Biochemist: What surface does the binder cover on this target, a bacterial DUF262 domain-containing protein?

Structural biologist: It lies along a helical face rich in lysines and hydrophobic side chains, and extends over the neighbouring loops. The binder is a 91-residue miniprotein with two helices joined by a loop. All structures and changes in binding here come from computation, not measurement.

Biochemist: The target sequence is MQDWTPFVQSVLLVCLGWLLSGLRPWLQKAKTRKANWLAMKTEVSIWKRKADQFKEEQILGPLYRLPIINFWNSLMNLIGSGFDKADQIDRLSDFFLNANGFNRGLDNIDSYIKAGFKEDADEINRENTRNRVYANEIIRLYPHVIEILDKQV

The starting binder is QKEKELKREVKKILKEMDELKEEYLENEEKHDRLLVELIEELLNNDDDETEEEILEKAEEVIEEYMKINKKLNKKYNKLLKKLKKLVEESQ

Folding the sequences together gives this model.
């Protein structure tokens, strides 16, 4: 009986080890994808809240600049790991471009303020109007974007 | 002399506005670092209960970030209104 019991235990341990070695990389990959989706969701949540505040308070200043830190890199990582829904990628990309447009508009206004309002007041109003369009687009697109992100987590 | 005093006041307001922008950037860097640390904890954790705690902490970090930004924005807007009034009066 000793020959059967130690042999069977050894075979089972090797089979289990072989199985677990393949399972562990798969679990880490799924966890990394989830973390990328959550990082995008976190940033998008901040962008929406700041766009709402920008509209509510009718602000010209750069303090409402959106933190665009991880969104694009996380999206590229997800595409590289197999996310291939072209219509969803287009929506996420359009949303990102609106966030960048908003920040460029705020940077333009910041430059105008630093120049001591030397520029025409109409130019400040045009930049602020453009920034409100970007803020409106962020608010309009947010429900569609968050629906995509919520399905992934 | 009047024109010289106006230029000093404008420069003073712009300096105060720059100091608020620096405080805003410090706040942004602080909360981004906290969020990155929470994401790293998420990647290193397999437990669903711990995941929920990490997500709750992330929401708290975002709420504090937004609260501080609102305070800084109120101060900035007061300075901006003051600056606009001075410039309009000089024209």
């Amino acid at each position: 009986m000793q020959d059967w019991t130690p042999f069977v235990q050894s075979v089972l341990l090797v089979c289990l080890g072989w199985l677990l070695s393949g399972l562990r990389p798969w679990l880490q990959k799924a966890k990394t994808r989830k973390a990328n989706w959550l990082a995008m969701k976190t940033e998008v949540s901040i962008w929406k809240r700041k766009a709402d505040q920008f509209k509510e308070e009718q602000i010209l200043g750069p303090l409402y600049r959106l933190p665009i830190i991880n969104f694009w890199n996380s999206l590229m990582n997800l595409i590289g790991s197999g996310f291939d829904k072209a219509d969803q990628i287009d929506r996420l990309s359009d949303f990102f471009l609106n966030a960048n447009g908003f920040n460029r508009g705020l940077d333009n206004i910041d430059s105008y303020i630093k120049a001591g309002f030397k520029e025409d007041a109409d130019e400040i109003n045009r930049e602020n109007t453009r920034n409100r369009v970007y803020a409106n687009e962020i608010i309009r697109l947010y429900p569609h974007v968050i629906e995509i992100l919520d399905k992934q987590v | 002399q009047k024109e010289k005093e106006l230029k000093r006041e404008v420069k003073k307001i712009l300096k105060e506005m720059d100091e608020l922008k620096e405080e805003y950037l410090e706040n942004e860097e602080k909360h981004d670092r906290l969020l990155v640390e929470l994401i790293e904890e998420l990647l290193n954790n397999d437990d669903d209960e711990t995941e929920e705690e990490i997500l709750e902490k992330a929401e708290e970090v975002i709420e504090e970030y937004m609260k501080i930004n609102k305070k800084l924005n109120k101060k900035y807007n007061k300075l901006l209104k003051k600056l606009k009034k001075l410039v309009e009066e000089s024209q």

Each trial is compared with the reference, the best design so far. What does tyrosine in place of Lys84, in the binder's second helix, do?

Structural biologist: It ranks level with the reference. Both side chains lie against the target's Phe117, so an aromatic ring seems to offer nothing beyond lysine's hydrocarbon stem. Lys84 stays.

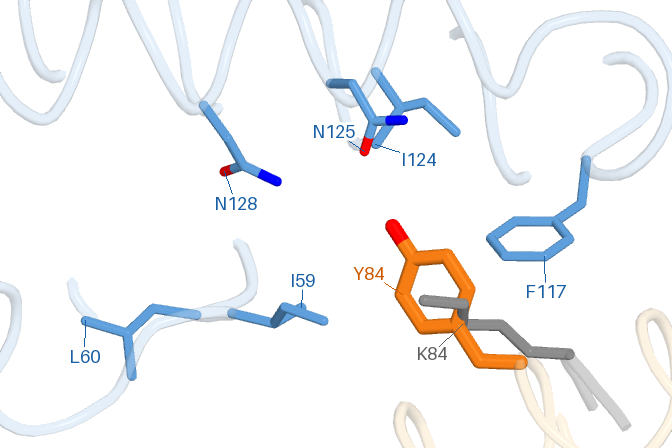
Tyrosine in place of Lys84 near the target's Phe117, with the old side chain gray, the new one orange and target residues blue. In every panel, a dashed line is a polar contact in that particular model; the text goes by what most predictions agree on, which may be fewer bonds.

Biochemist: What about tyrosine in place of Leu42, in the first helix, with threonine in place of Asn45, in the loop?

Structural biologist: The predicted effect is neutral. Leucine touches the target's Leu38, while tyrosine also reaches its Lys31 and Lys34 and forms a backbone hydrogen bond to Lys31. Threonine keeps asparagine's backbone bond to that lysine. The wider contact brings no net gain, and the pair is dropped.

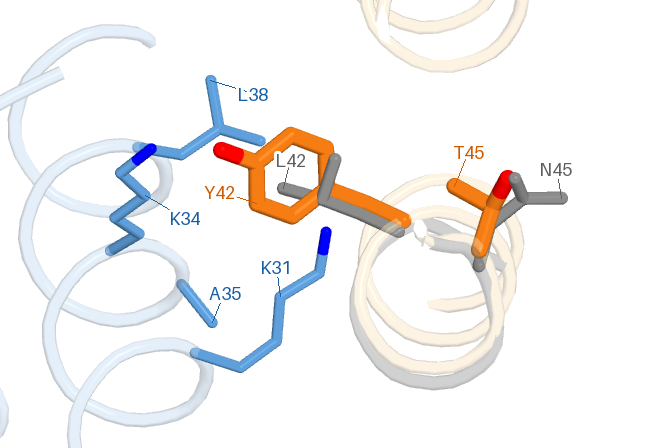
Tyrosine in place of Leu42 and threonine in place of Asn45 near the target's Lys31, Lys34 and Leu38, with the old binder laid onto the new pose.

Biochemist: And alanine in place of Asn77, in the second helix?

Structural biologist: It scores alongside the reference and is not kept. Either residue only grazes the target's Ile59, so the amide appears dispensable. Salt bridges appear elsewhere, to the target's Lys114 and Glu57, without lifting the result.

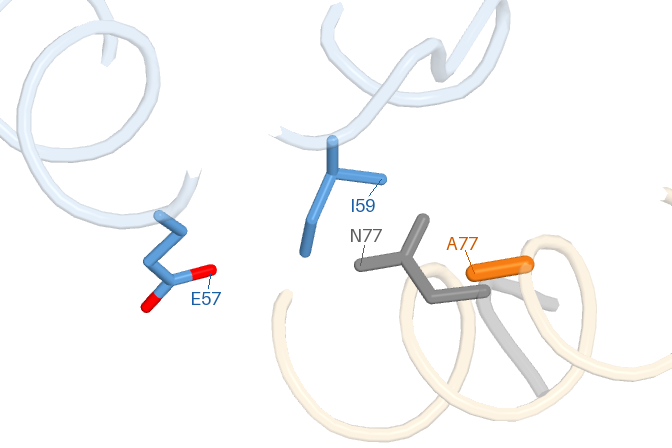
Alanine in place of Asn77, with the target's Glu57 and Ile59.

Biochemist: How does valine in place of Leu55, early in the second helix, fare?

Structural biologist: It is a poorer predicted binder, so leucine stays. Both meet the target's Leu38, and the contacts alone don't explain the drop. Valine is shorter and less suited to helices, which could loosen the fit.

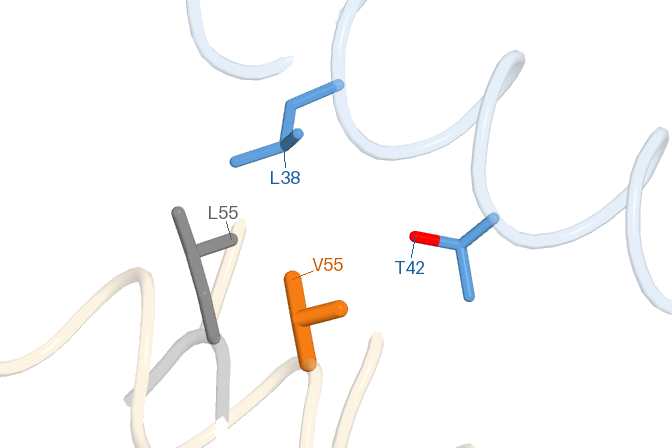
Valine in place of Leu55, with the target's Leu38 and Thr42.

Biochemist: And valine in place of Leu83, toward that helix's far end?

Structural biologist: The ranking is essentially unchanged, as is the reference. Valine rests against the target's Phe117 just as leucine does, so this spot seems to tolerate a smaller hydrophobic group.

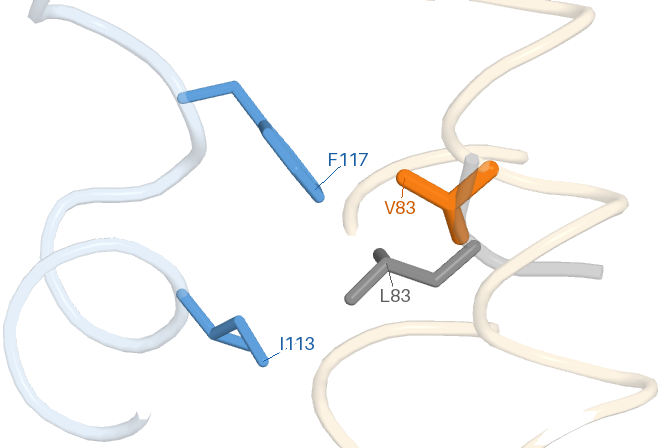
Valine in place of Leu83, with the target's Ile113 and Phe117.

Biochemist: Suppose we combine threonine in place of Asn45 with histidine in place of Tyr76, in the second helix?

Structural biologist: They come out even in the prediction, and neither is kept. Threonine loses the backbone bond to the target's Lys31. Tyrosine covers the target's loop at Gly61, Pro62 and Leu63, whereas the smaller histidine misses Gly61. New salt bridges to the target's Lys114 and Glu57 may compensate.

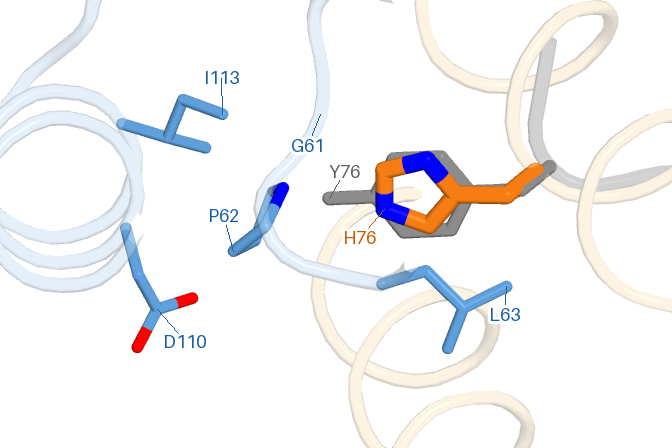
Histidine in place of Tyr76, with the target's Gly61, Pro62 and Leu63.

Biochemist: What does tyrosine in place of Leu42 do alone?

Structural biologist: It ranks better and becomes the reference. Tyrosine again keeps leucine's contact with the target's Leu38, adds its Lys31 and Lys34, and makes the backbone bond to Lys31. A broad ring plausibly suits those long lysine stems. The binder's Glu51 and Leu55 also gain contacts, though Leu35 and Tyr76 lose some. In the earlier pairing, threonine at 45 may have masked the benefit.

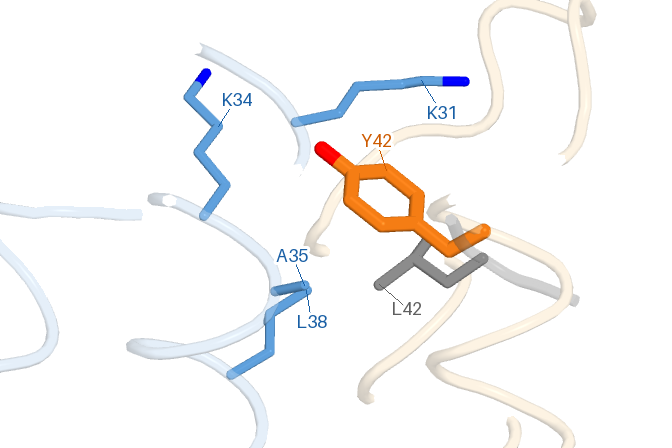
Tyrosine in place of Leu42, with the target's Lys31, Lys34, Ala35 and Leu38.

Biochemist: Next, leucine in place of Met66, midway along the second helix?

Structural biologist: There is no real predicted difference, so methionine remains. Both lie against the target's Arg49 and Lys50, and either hydrophobic side chain seems adequate beside their hydrocarbon portions.

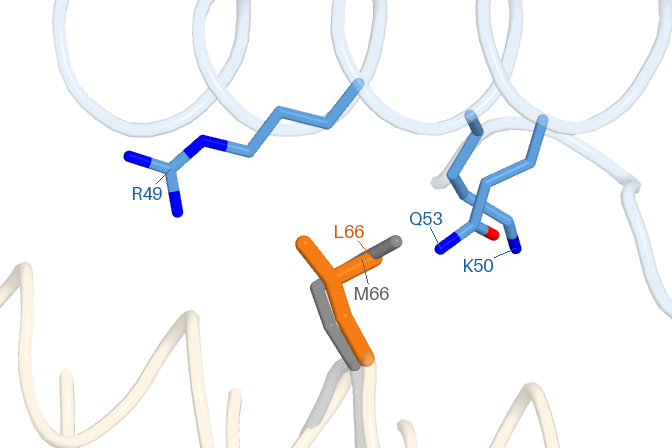
Leucine in place of Met66, with the target's Arg49, Lys50 and Gln53.

Biochemist: What about lysine in place of Glu28, in the first helix, with methionine in place of Leu80, in the second?

Structural biologist: That design scores far below the reference and is discarded. Glutamate touches the target's Pro67, while lysine finds no lasting partner. Leucine nestles among the target's Leu60, Ile113 and Phe117, and methionine keeps only Ile113 while picking up Ile59. The binder shifts, and its Tyr24 loses a hydrogen bond to the target's Lys50. Added positive charge near a basic surface could be responsible, as could the altered hydrophobic fit.

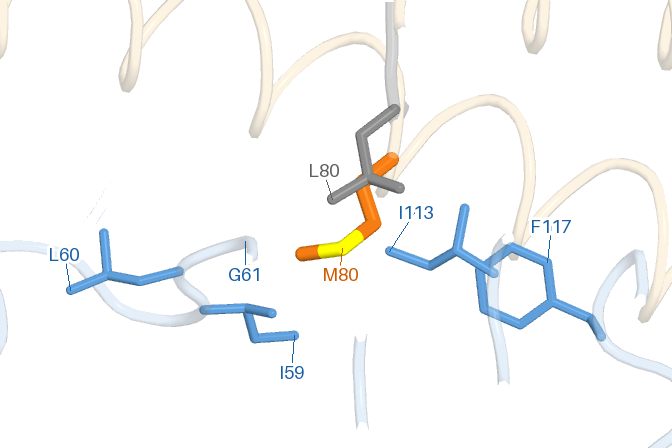
Methionine in place of Leu80, with the target's Ile59, Leu60, Ile113 and Phe117.

Biochemist: And alanine in place of Leu43, late in the first helix, with histidine in place of Tyr76?

Structural biologist: The pair comes out ahead in the prediction and is carried into the new reference. Leucine meets the target's Lys31 and Thr32, and alanine its Lys31 and Ala35. Histidine keeps the target's Leu63 and trades Pro62 for Gly61. The binder's Tyr42 leaves the target's Lys31, bonds through the backbone to Lys34 and reaches Val153, while the binder's Asp18 gains a salt bridge to the target's Lys114. Smaller side chains may let the helices settle differently, but neither substitution can be credited alone.

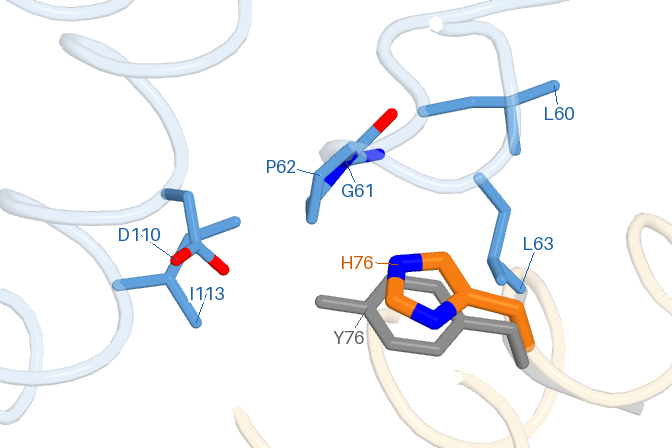
Histidine in place of Tyr76, with the target's Gly61, Pro62 and Leu63.

Biochemist: How about aspartate in place of Glu63, in the second helix?

Structural biologist: The predicted effect is negative, and glutamate stays. Aspartate forms a salt bridge with the target's Arg49, which glutamate only brushes. However, the binder's Tyr42 loses its backbone bond to the target's Lys34 and its contact with Val153, and the binder's Ala43 parts from the target's Ala35. Those losses may outweigh the new charge pair.

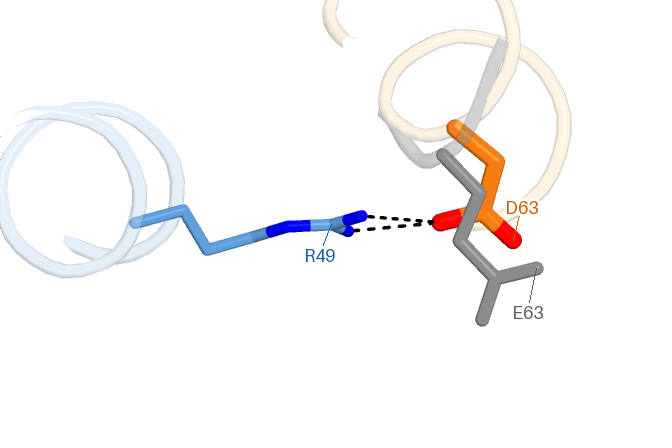
Aspartate in place of Glu63, with the target's Arg49.

Biochemist: What happens with glutamate in place of Lys21, in the first helix, and tyrosine in place of Val87, near the binder's end?

Structural biologist: Together they rank worse and are dropped. Lysine sits near the target's like-charged Lys114, but glutamate, while touching the target's Leu63, approaches its Asp110, so one repulsion may replace another. Tyrosine adds the target's Gly116 to valine's contact with Phe117. The binder's Tyr42 again loses its Lys34 bond and Val153 contact. The two effects can't be separated.

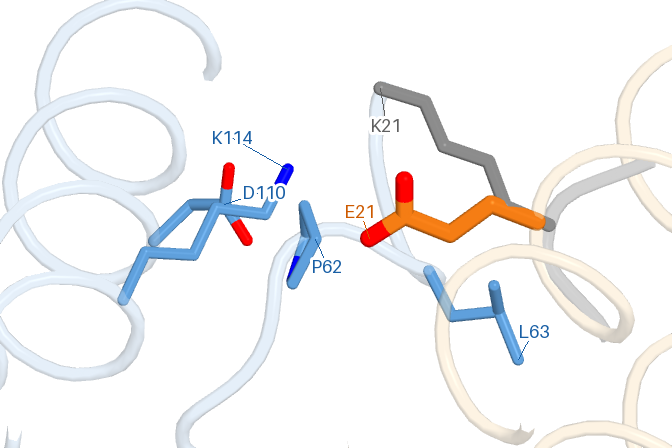
Glutamate in place of Lys21, with the target's Leu63, Asp110 and Lys114.

Biochemist: And serine in place of Asn73, in the second helix?

Structural biologist: It scores below the reference, so asparagine is retained. Both touch the target's Tyr64, leaving no clear local explanation. The smaller serine may support the pose less well, since the binder's distant Tyr42 and Ala43 lose contacts.

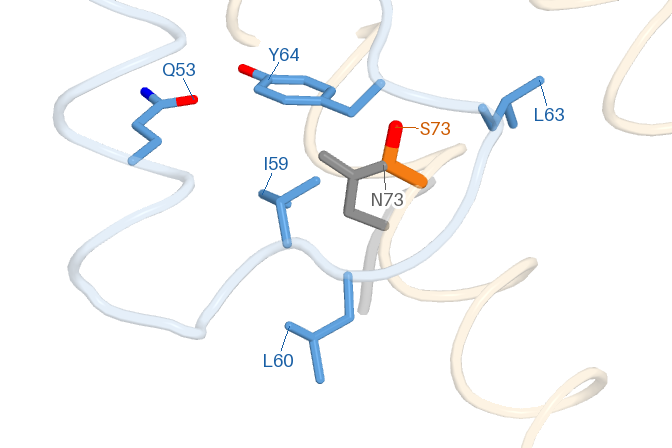
Serine in place of Asn73, with the target's Gln53, Leu63 and Tyr64.

Biochemist: Next door, what about tyrosine in place of Leu72?

Structural biologist: It ties in the prediction and is not adopted. Neither side chain does more than skim the target's Leu63. Hydrogen bonds to the target's Gln53 appear elsewhere, while the binder's Tyr24 loses those to the backbone of the target's Leu63 and Arg65, perhaps an even exchange.

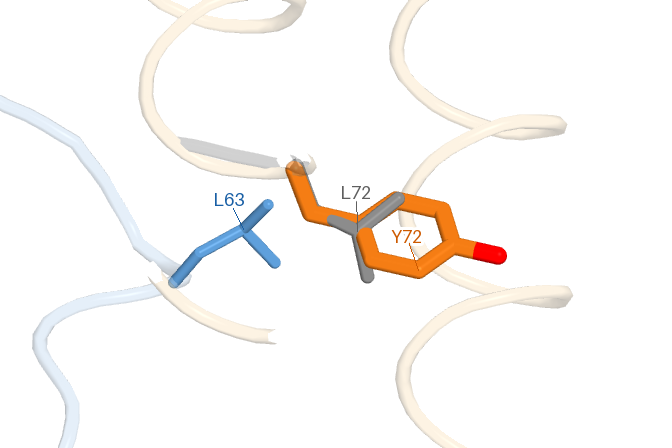
Tyrosine in place of Leu72, with the target's Leu63.

Biochemist: Now leucine in place of Asn69, also in the second helix, with tyrosine in place of Val87?

Structural biologist: This is a far poorer predicted binder, and both are rejected. Asparagine scarcely reaches the target's Lys50, whereas leucine presses against it and Tyr64. Tyrosine extends beyond the target's Phe117 to Gly116 and Lys118. Yet the binder's Tyr42 and Ala43 lose contacts again. Leucine might crowd a site where polar groups meet, though it isn't tested alone.

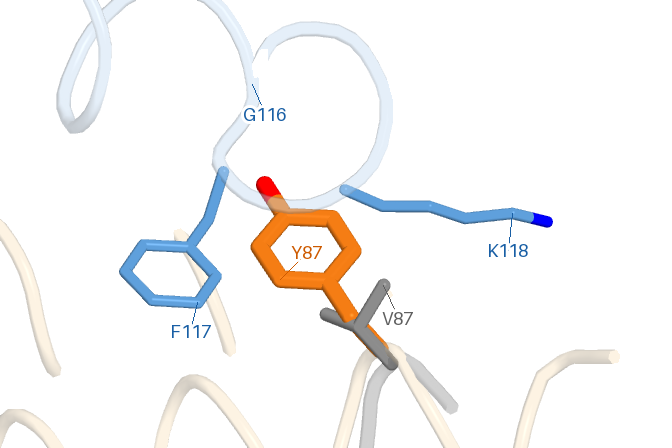
Tyrosine in place of Val87, with the target's Gly116, Phe117 and Lys118.

Biochemist: What does leucine in place of Met17, in the first helix, do?

Structural biologist: It comes out behind in the prediction, so methionine stays. Both are only just within reach of the target's Ile113, which explains little. The effect may be indirect: the binder's Asp18 loses its salt bridge to the target's Lys114, and the binder's Tyr42 returns to the target's Lys31.

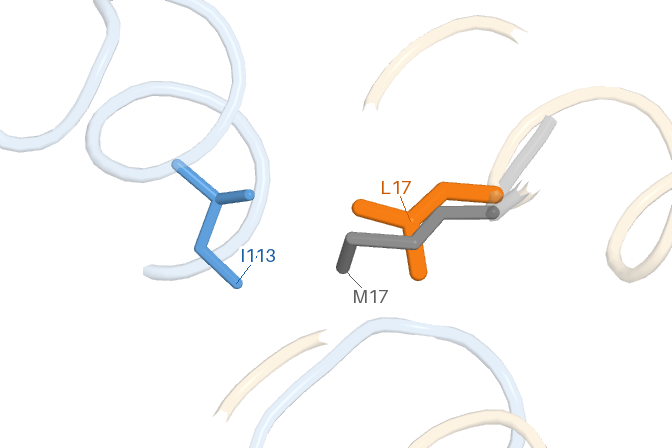
Leucine in place of Met17, with the target's Ile113.

Biochemist: And aspartate in place of Glu63 together with tyrosine in place of Val87?

Structural biologist: The pair ranks on a par with the reference and is not kept. Aspartate again forms the salt bridge to the target's Arg49 that glutamate lacks, and tyrosine adds the target's Gly116 to Phe117. This time the binder's Tyr42 holds its contacts. Tyrosine at 87 seems to offset aspartate's cost, so it can't be assumed to cause the earlier drops.

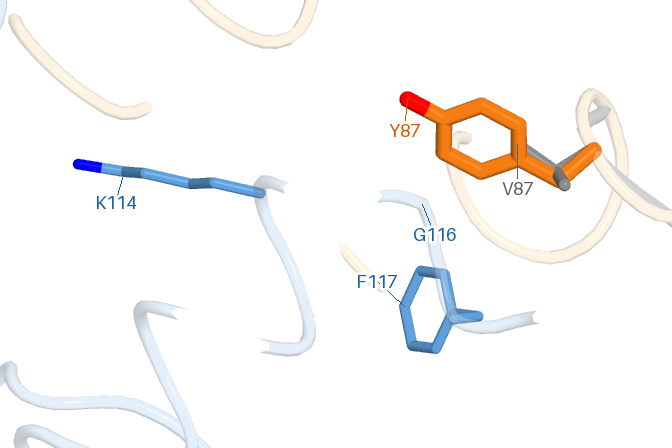
Tyrosine in place of Val87 near the target's Gly116 and Phe117, with the old binder laid onto the new pose.

Biochemist: Which design is best overall?

Structural biologist: The one with tyrosine in place of Leu42, alanine in place of Leu43 and histidine in place of Tyr76. It ranks far better than the start, and its interface is predicted with confidence.

Its sequence is QKEKELKREVKKILKEMDELKEEYLENEEKHDRLLVELIEEYANNDDDETEEEILEKAEEVIEEYMKINKKLNKKHNKLLKKLKKLVEESQ

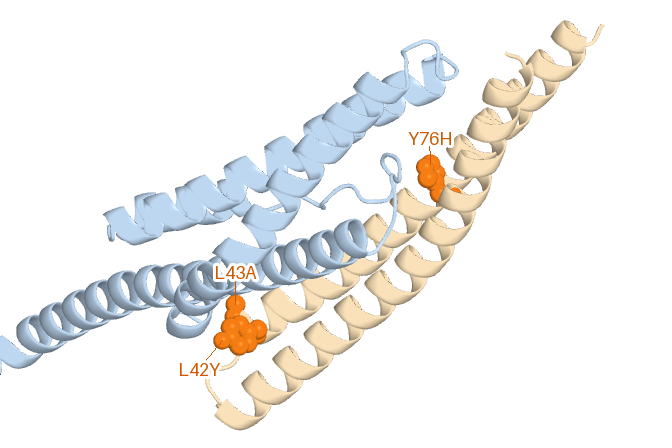
The final complex, with the target pale blue, the binder pale orange and side chains that differ from the start as orange spheres.

Biochemist: So what does this target want from a binder?

Structural biologist: The predictions favor tyrosine at binder position 42, against the target's Lys34, Leu38 and Val153, and leucine over valine at 55. They also favor a small residue at 43 together with histidine at 76.

In the modelled middle of the interface, the binder's hydrophobic Ile62 and Met66 cover the target's helix around Arg49, while the binder's Tyr24 and Tyr65 hydrogen-bond to the target's Lys50. The binder's acidic Asp18, Glu51 and Glu59 pair with the target's Lys114, Lys34 and Arg49, respectively. The binder's Leu80, Leu83, Lys84 and Val87 offer hydrocarbon to the target's Phe117, with some latitude at 83 and 84.

The predictions disfavor leucine at 17, serine at 73 and aspartate alone at 63. They also disfavor glutamate at 21 or leucine at 69 when paired with tyrosine at 87, and lysine at 28 with methionine at 80. Several of these add a local contact while loosening others far away, so the predictions favor preserving the fit along the whole interface, especially around the binder's Tyr42.